Mutations in a minibinder designed against CheW

The target is the chemotaxis protein CheW from an unclassified member of the Spirochaetota.

Target sequence: MLEEYNQDSAQYLSFYLAGKLFAFDVLKTREVLQYTNITPIPCTPPYVVGVLNLRGNVVTVMDLRVKFGLGDVSITDDTAIIIVEVNYEDEITVVGALVDGVKGVMRFEKDQIEPPPKIGMKLSADLINGIGKLDGNFVVMLNVDRVFSEEDLSFAKETLISHGEVFLDSASETVA

Starting binder: NEVEEEMELRELMRAIQKFPLEVQDELLKAAYEMARRAGKKTWALELKILRIRVRKELRKQRRAQQ

Predicted structure:
Amino acid sequence: MLEEYNQDSAQYLSFYLAGKLFAFDVLKTREVLQYTNITPIPCTPPYVVGVLNLRGNVVTVMDLRVKFGLGDVSITDDTAIIIVEVNYEDEITVVGALVDGVKGVMRFEKDQIEPPPKIGMKLSADLINGIGKLDGNFVVMLNVDRVFSEEDLSFAKETLISHGEVFLDSASETVA
Amino acid sequence: NEVEEEMELRELMRAIQKFPLEVQDELLKAAYEMARRAGKKTWALELKILRIRVRKELRKQRRAQQ
């Protein structure tokens, strides 16, 4: 693995939330899925959509627009799920991020990324790795490892344990 | 290297896009699965995003023909 190529530029998967561009580091993503019916879980926060089966693994899906307070639930033909690896305290949890749509993979050079401003951001600056500027657009580069709270990750782990056997039987064919 | 692979991916996607949409969908399904199983993360992401767009256009065409 050539680790040094990551220090001068990096690839980001860009996506929309409420008409604005956000991105995750490609190294933290596993895949993108077209939105499909998701099994809801009762008595969860409004941003918890439910679970899906990804090749035998139960993945909890959370709606980022709702979680960030950027709007209510809105499902369209553009709605997608980005499967990400969240590292918290040396533990990896796989979570699905429901987004309004994906734009694509973009490469940013180090000088195209600025630190987040301390004032004027609606989102907490500790969730943001930087602000990328490319082709006249601003892209909010989110830190995958900070977007989901400890409570979110604990919930995702408990859901996997509680529902894993049920979903292995019923949902193995739902994801391409 | 990454630059060479990025160029090869764009050439593949451009070639696929010359076909009718239904053929594009089939080719992208196969290319995505090959890239995913080979661990080519960026390839898999881009091919999936393109396929999602192709499938959206196919649904749009089918509705317009009803």

All structures and outcomes here are model predictions, untested by experiment.

The first design changes the binder from E to Q at position 2, I to M at position 52 and L to I at position 58. It is a better predicted binder than the start. On helix 3, I52 met only target Q34, whereas the longer, flexible methionine lies along V32, L33 and Q34. This broader packing plausibly outweighs the loss of position 2's salt bridge to target R107 and binder E6's hydrogen bond to target Q11. Position 58 makes no lasting contact. All three mutations carry forward in the best design so far, the incumbent.

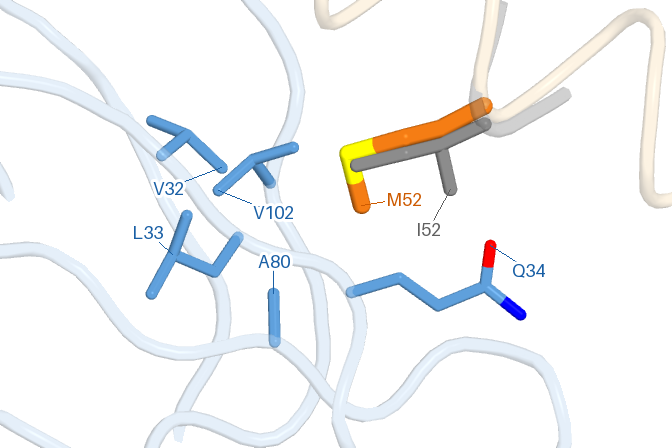
I to M at position 52 beside target V32, L33 and Q34, with the old side chain gray, the new one orange and target residues blue. Each close-up shows one of several predicted models, with close polar atoms joined by dashes; the text follows the consensus of the predictions, so the two can differ.

The next design has Q to R at position 2, I to V at position 49 and R to K at position 63. Predicted binding is greatly reduced. On helix 1, R2 gains a hydrogen bond to target N6 and a salt bridge to D8. On helix 3, however, the shorter V49 keeps target G104 but no longer reaches V102, and K63 loses arginine's salt bridge to D77. These losses may matter more than the gains.

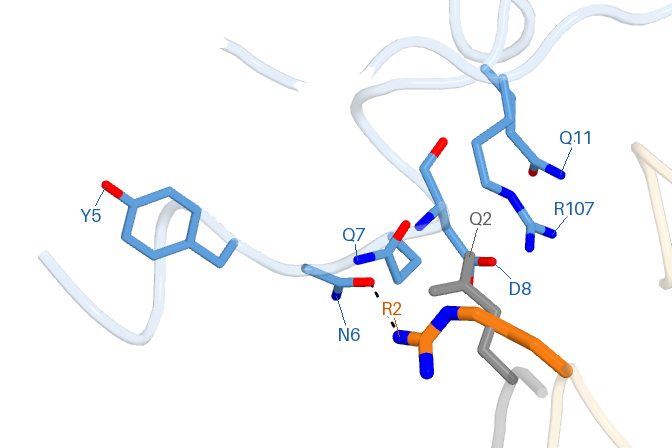
Q to R at position 2, with target N6, D8 and R107.

Q to H at position 2 with L to M at position 45 gives a much poorer predicted binder. H2 hydrogen-bonds to target Q11. L45, on helix 3, rested against target V26, E31 and V105, while methionine meets L13, V26 and V32. The binder shifts, and its K41 loses contact with V26. Branched leucine may fit this pocket in a way that another nonpolar side chain does not.

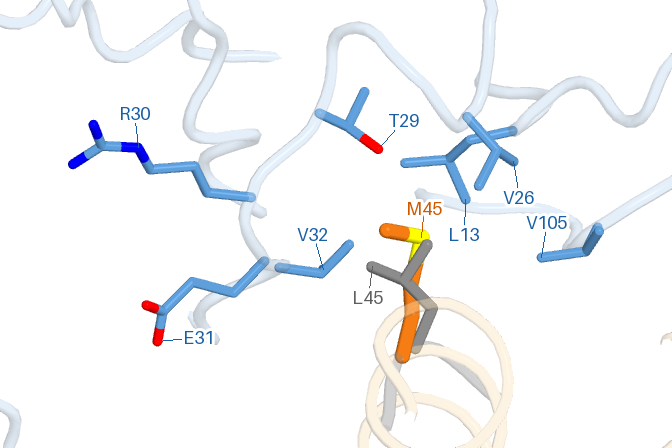
L to M at position 45 among target L13, V26, E31, V32 and V105.

With E to Y at position 6 and I to T at position 49, predicted binding falls sharply. No reliable binding arrangement emerges, so the new contacts are unknown. Tyrosine cannot reproduce E6's salt bridge to target R107, and threonine offers a smaller, more polar surface where isoleucine covered V102 and G104. Either could be responsible.

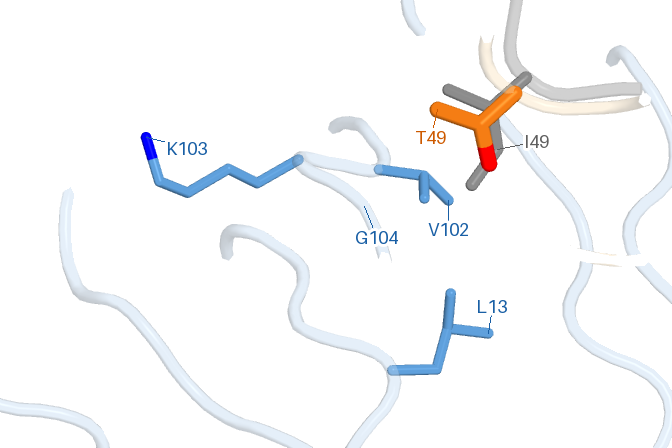
I to T at position 49, with target V102, K103 and G104.

Another design combines Q to M at position 2, L to E at position 45 and E to N at position 46. It is a far poorer predicted binder and cannot be placed on the target with confidence. Glutamate at 45 would put a charge between target V26 and V105, near the like-charged E31, which is a likely cost. Asparagine also shortens the side chain that lay against V105 from position 46.

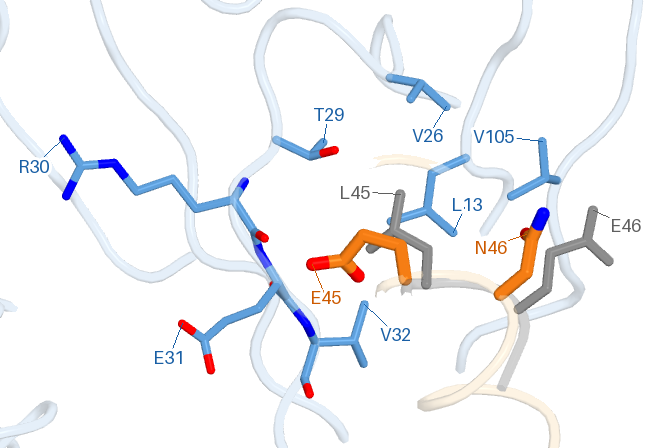
L to E at position 45 and E to N at position 46, laid onto the earlier design's pose near target V26, E31 and V105.

The mutations K to Q at position 18, F to E at position 19 and A to E at position 30 improve predicted binding. These sites, in helix 1, the following loop and helix 2, have no persistent target contact before or after, so contacts do not explain the gain. An effect through the binder's fold or more negative charge is possible. This design becomes the incumbent.

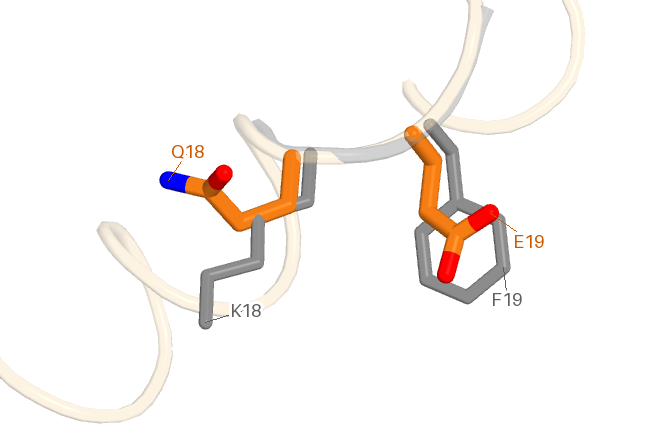
K to Q at position 18 and F to E at position 19, with no target residue close enough to draw.

T to V at position 42 and A to F at position 44, both on helix 3, yield a better predicted binder. Valine trades threonine's hydrogen bond to target Q11 for nonpolar contact with V105, and phenylalanine reaches E31, which alanine did not. Binder E46 gains a hydrogen bond to the V105 backbone, K48 a salt bridge to E31 and R59 a hydrogen bond to Q34, although I49 leaves G104. The pair appears to seat the helix more snugly, and both are kept.

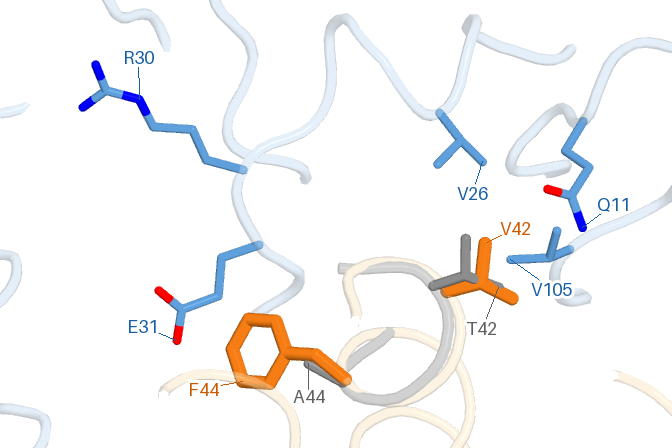
T to V at position 42 and A to F at position 44, with target Q11, E31 and V105.

The following design makes three mutations: E to S at position 46, R to N at position 53 and K to Y at position 56. Predicted binding is strongly reduced. Serine only grazes target V105 and loses the backbone hydrogen bond, and asparagine loses arginine's bond to the K103 backbone. Tyrosine still touches D77 but cannot replace lysine's salt bridge to D78. Binder V42 and L45 also leave V105. Length and charge both seem to count along helix 3.

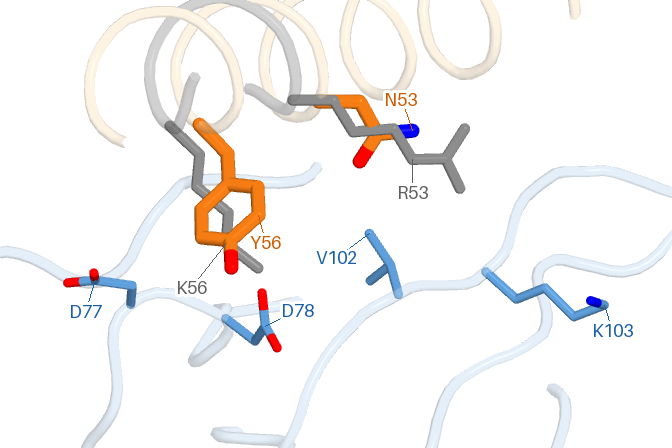
K to Y at position 56 and R to N at position 53, with target D77, D78 and K103.

Changing L to V at position 45, E to F at position 46 and R to N at position 59 makes a much poorer predicted binder, with no dependable placement. Valine has less reach into leucine's pocket, phenylalanine cannot hydrogen-bond to the target's V105 backbone, and asparagine lacks the charge that paired R59 with D77. Their separate costs are unknown.

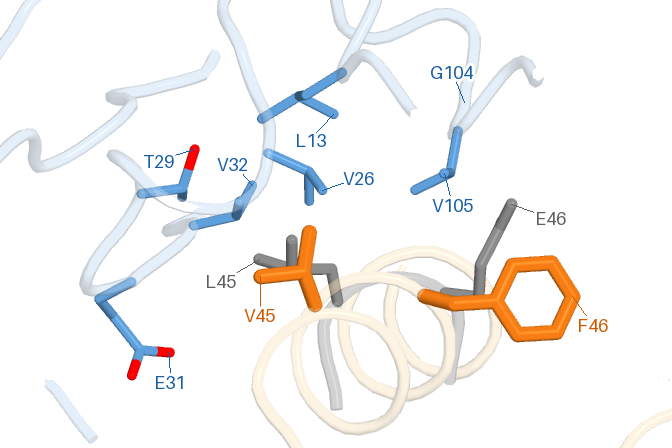
L to V at position 45 and E to F at position 46, with target V26, T29, E31 and V105.

For Q to N at position 2, Y to K at position 32 and R to Y at position 53, predicted binding is greatly reduced. The incumbent's Q2 hydrogen-bonds to target R107, which the shorter asparagine hardly reaches. Y53 loses the bond to the K103 backbone, while position 32 has no stable contact either way. The binder shifts, weakening the hold of its K41 on target T29 and its R59 on Q34. The long polar side chains may help fix its position.

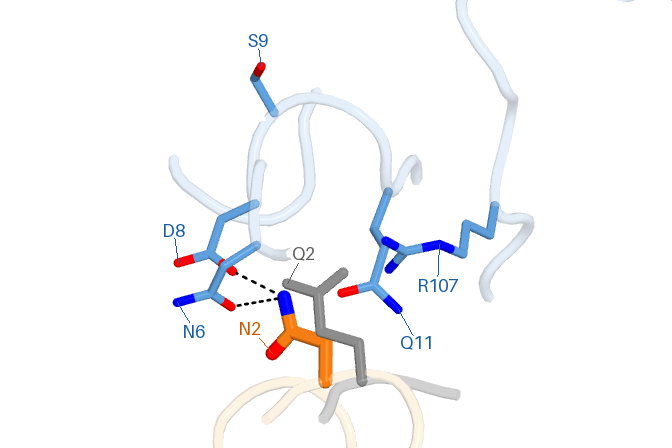
Q to N at position 2, with target Q11 and R107.

D to A at position 25 and L to A at position 28 leave predicted binding essentially unchanged. Both helix 2 sites lack regular target contact before and after. Binder R59 loses its hydrogen bond to target Q34, which suggests that this bond is dispensable. The incumbent stays.

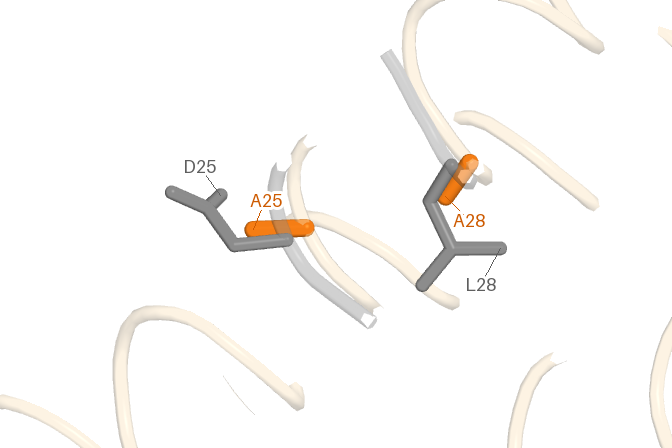
D to A at position 25 and L to A at position 28, with no target residue near enough to show.

A design with A to E at position 15 and A to N at position 31 is a far poorer predicted binder. Neither site, in helices 1 and 2 respectively, engages the target, yet binder L45 loses contact with target V105. Larger polar residues may disturb the packing of the binder's helices, but the contacts alone do not establish a cause.

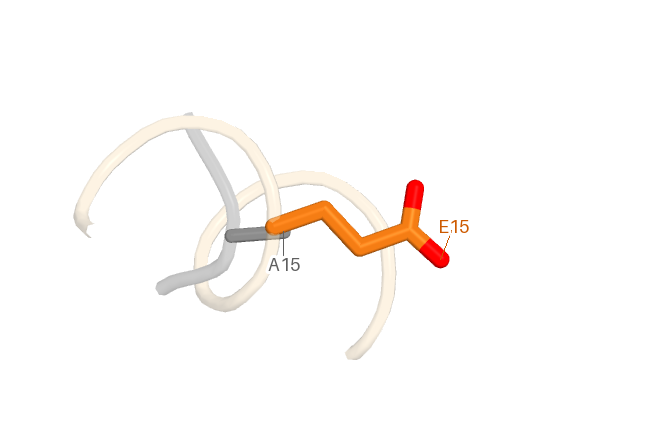
A to E at position 15, with no target residue within drawing range.

With V to A at position 3, E to Q at position 5 and E to P at position 46, predicted binding is reduced. Position 3 loses a marginal contact with target R107, and position 5 has none to lose. Proline still touches V105 but gives up the backbone hydrogen bond and may distort helix 3. Binder V42 and L45 leave V105, and F44 leaves E31. New contacts from binder Y32 to target E31, R36 to R55 and V42 to Q11 apparently do not compensate.

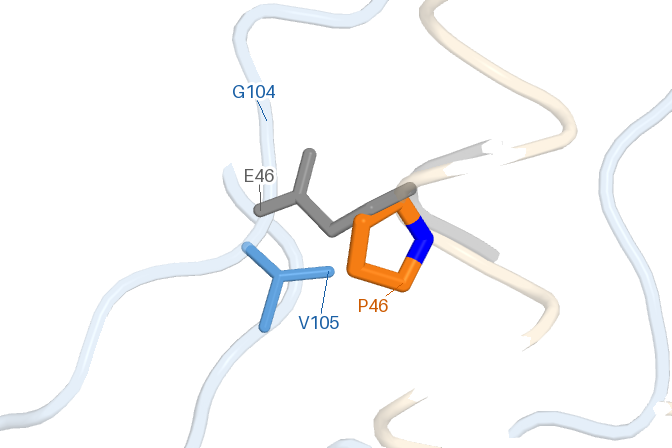
E to P at position 46 beside target G104 and V105.

Predicted binding is about the same after M to K at position 34 and E to A at position 57. These sites, on helices 2 and 3, stay clear of the target in both forms, consistent with their tolerance of a change in charge. Neither mutation is kept.

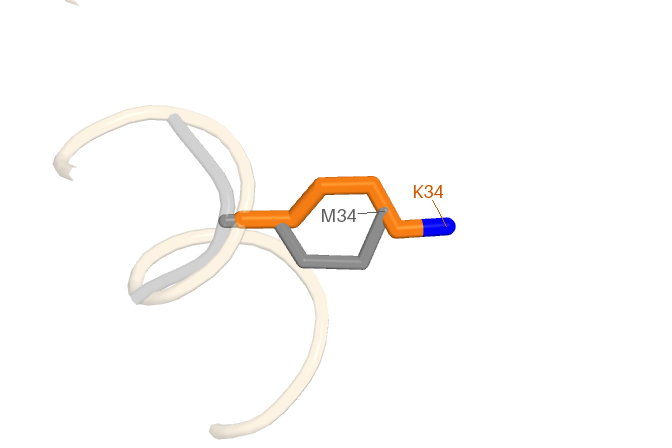
M to K at position 34, with no target residue close enough to appear.

The mutations F to K at position 44, I to Y at position 49 and R to V at position 51 produce a much poorer predicted binder. K44 keeps contact with target E31 and adds a hydrogen bond to the R30 backbone. Y49 spreads from V102 across K103 and G104, bonding to the K103 backbone, while position 51 loses a faint contact with A176. However, binder V42 and L45 leave V105, and E46 loses its hydrogen bond there. The added contacts may come at the expense of that central grip.

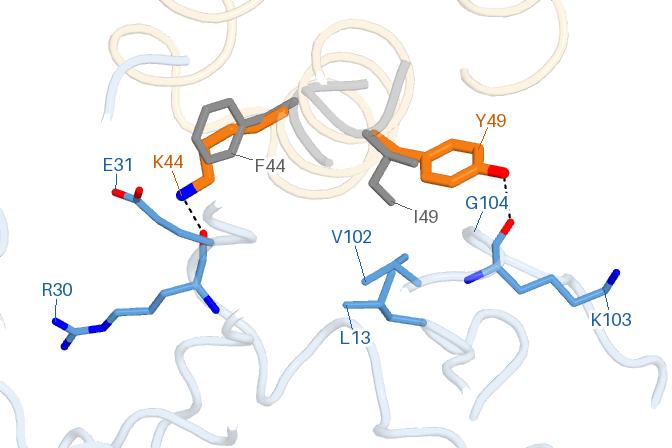
I to Y at position 49 and F to K at position 44, with target R30, E31, V102, K103 and G104.

The best design overall is the incumbent, which carries Q2, Q18, E19, E30, V42, F44, M52 and I58. It is a far better predicted binder than the start, with a confidently modelled interface.

Final binder: NQVEEEMELRELMRAIQQEPLEVQDELLKEAYEMARRAGKKVWFLELKILRMRVRKEIRKQRRAQQ

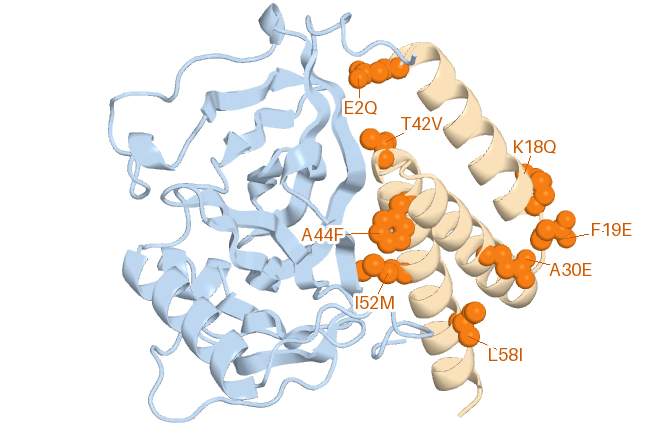
The final complex, with the target pale blue, the binder pale orange and side chains that differ from the start as orange spheres.

The predictions favor a binder that lays helix 3 along the target strands containing V32 and V105, with well-fitted nonpolar side chains at its center. V42 meets target V105, F44 meets E31, L45 sits among V26, T29, E31 and V105, I49 covers V102, and M52 spans V32 to Q34. Because mutations came in groups, these preferences are inferences.

Around that center, the predictions favor long polar side chains. Binder K41, E46, K48 and R53 hydrogen-bond to the target backbone, at L27 and T29, V105, V32 and K103 respectively. Positive charge suits the acidic patches, with K48 facing target E31 and E173, and K56, R59 and R63 facing the D77 and D78 loop. On helix 1, Q2 and E6 engage target R107.

The predictions argue against resizing or adding polarity at binder positions 45 and 49, shortening the backbone-bonding residues, removing the charges that face D77 and D78, and replacing the alanines at 15 and 31 together with larger polar residues. Above all, they favor preserving the grip on target V105, since designs that gain contacts elsewhere while loosening it are poorer predicted binders.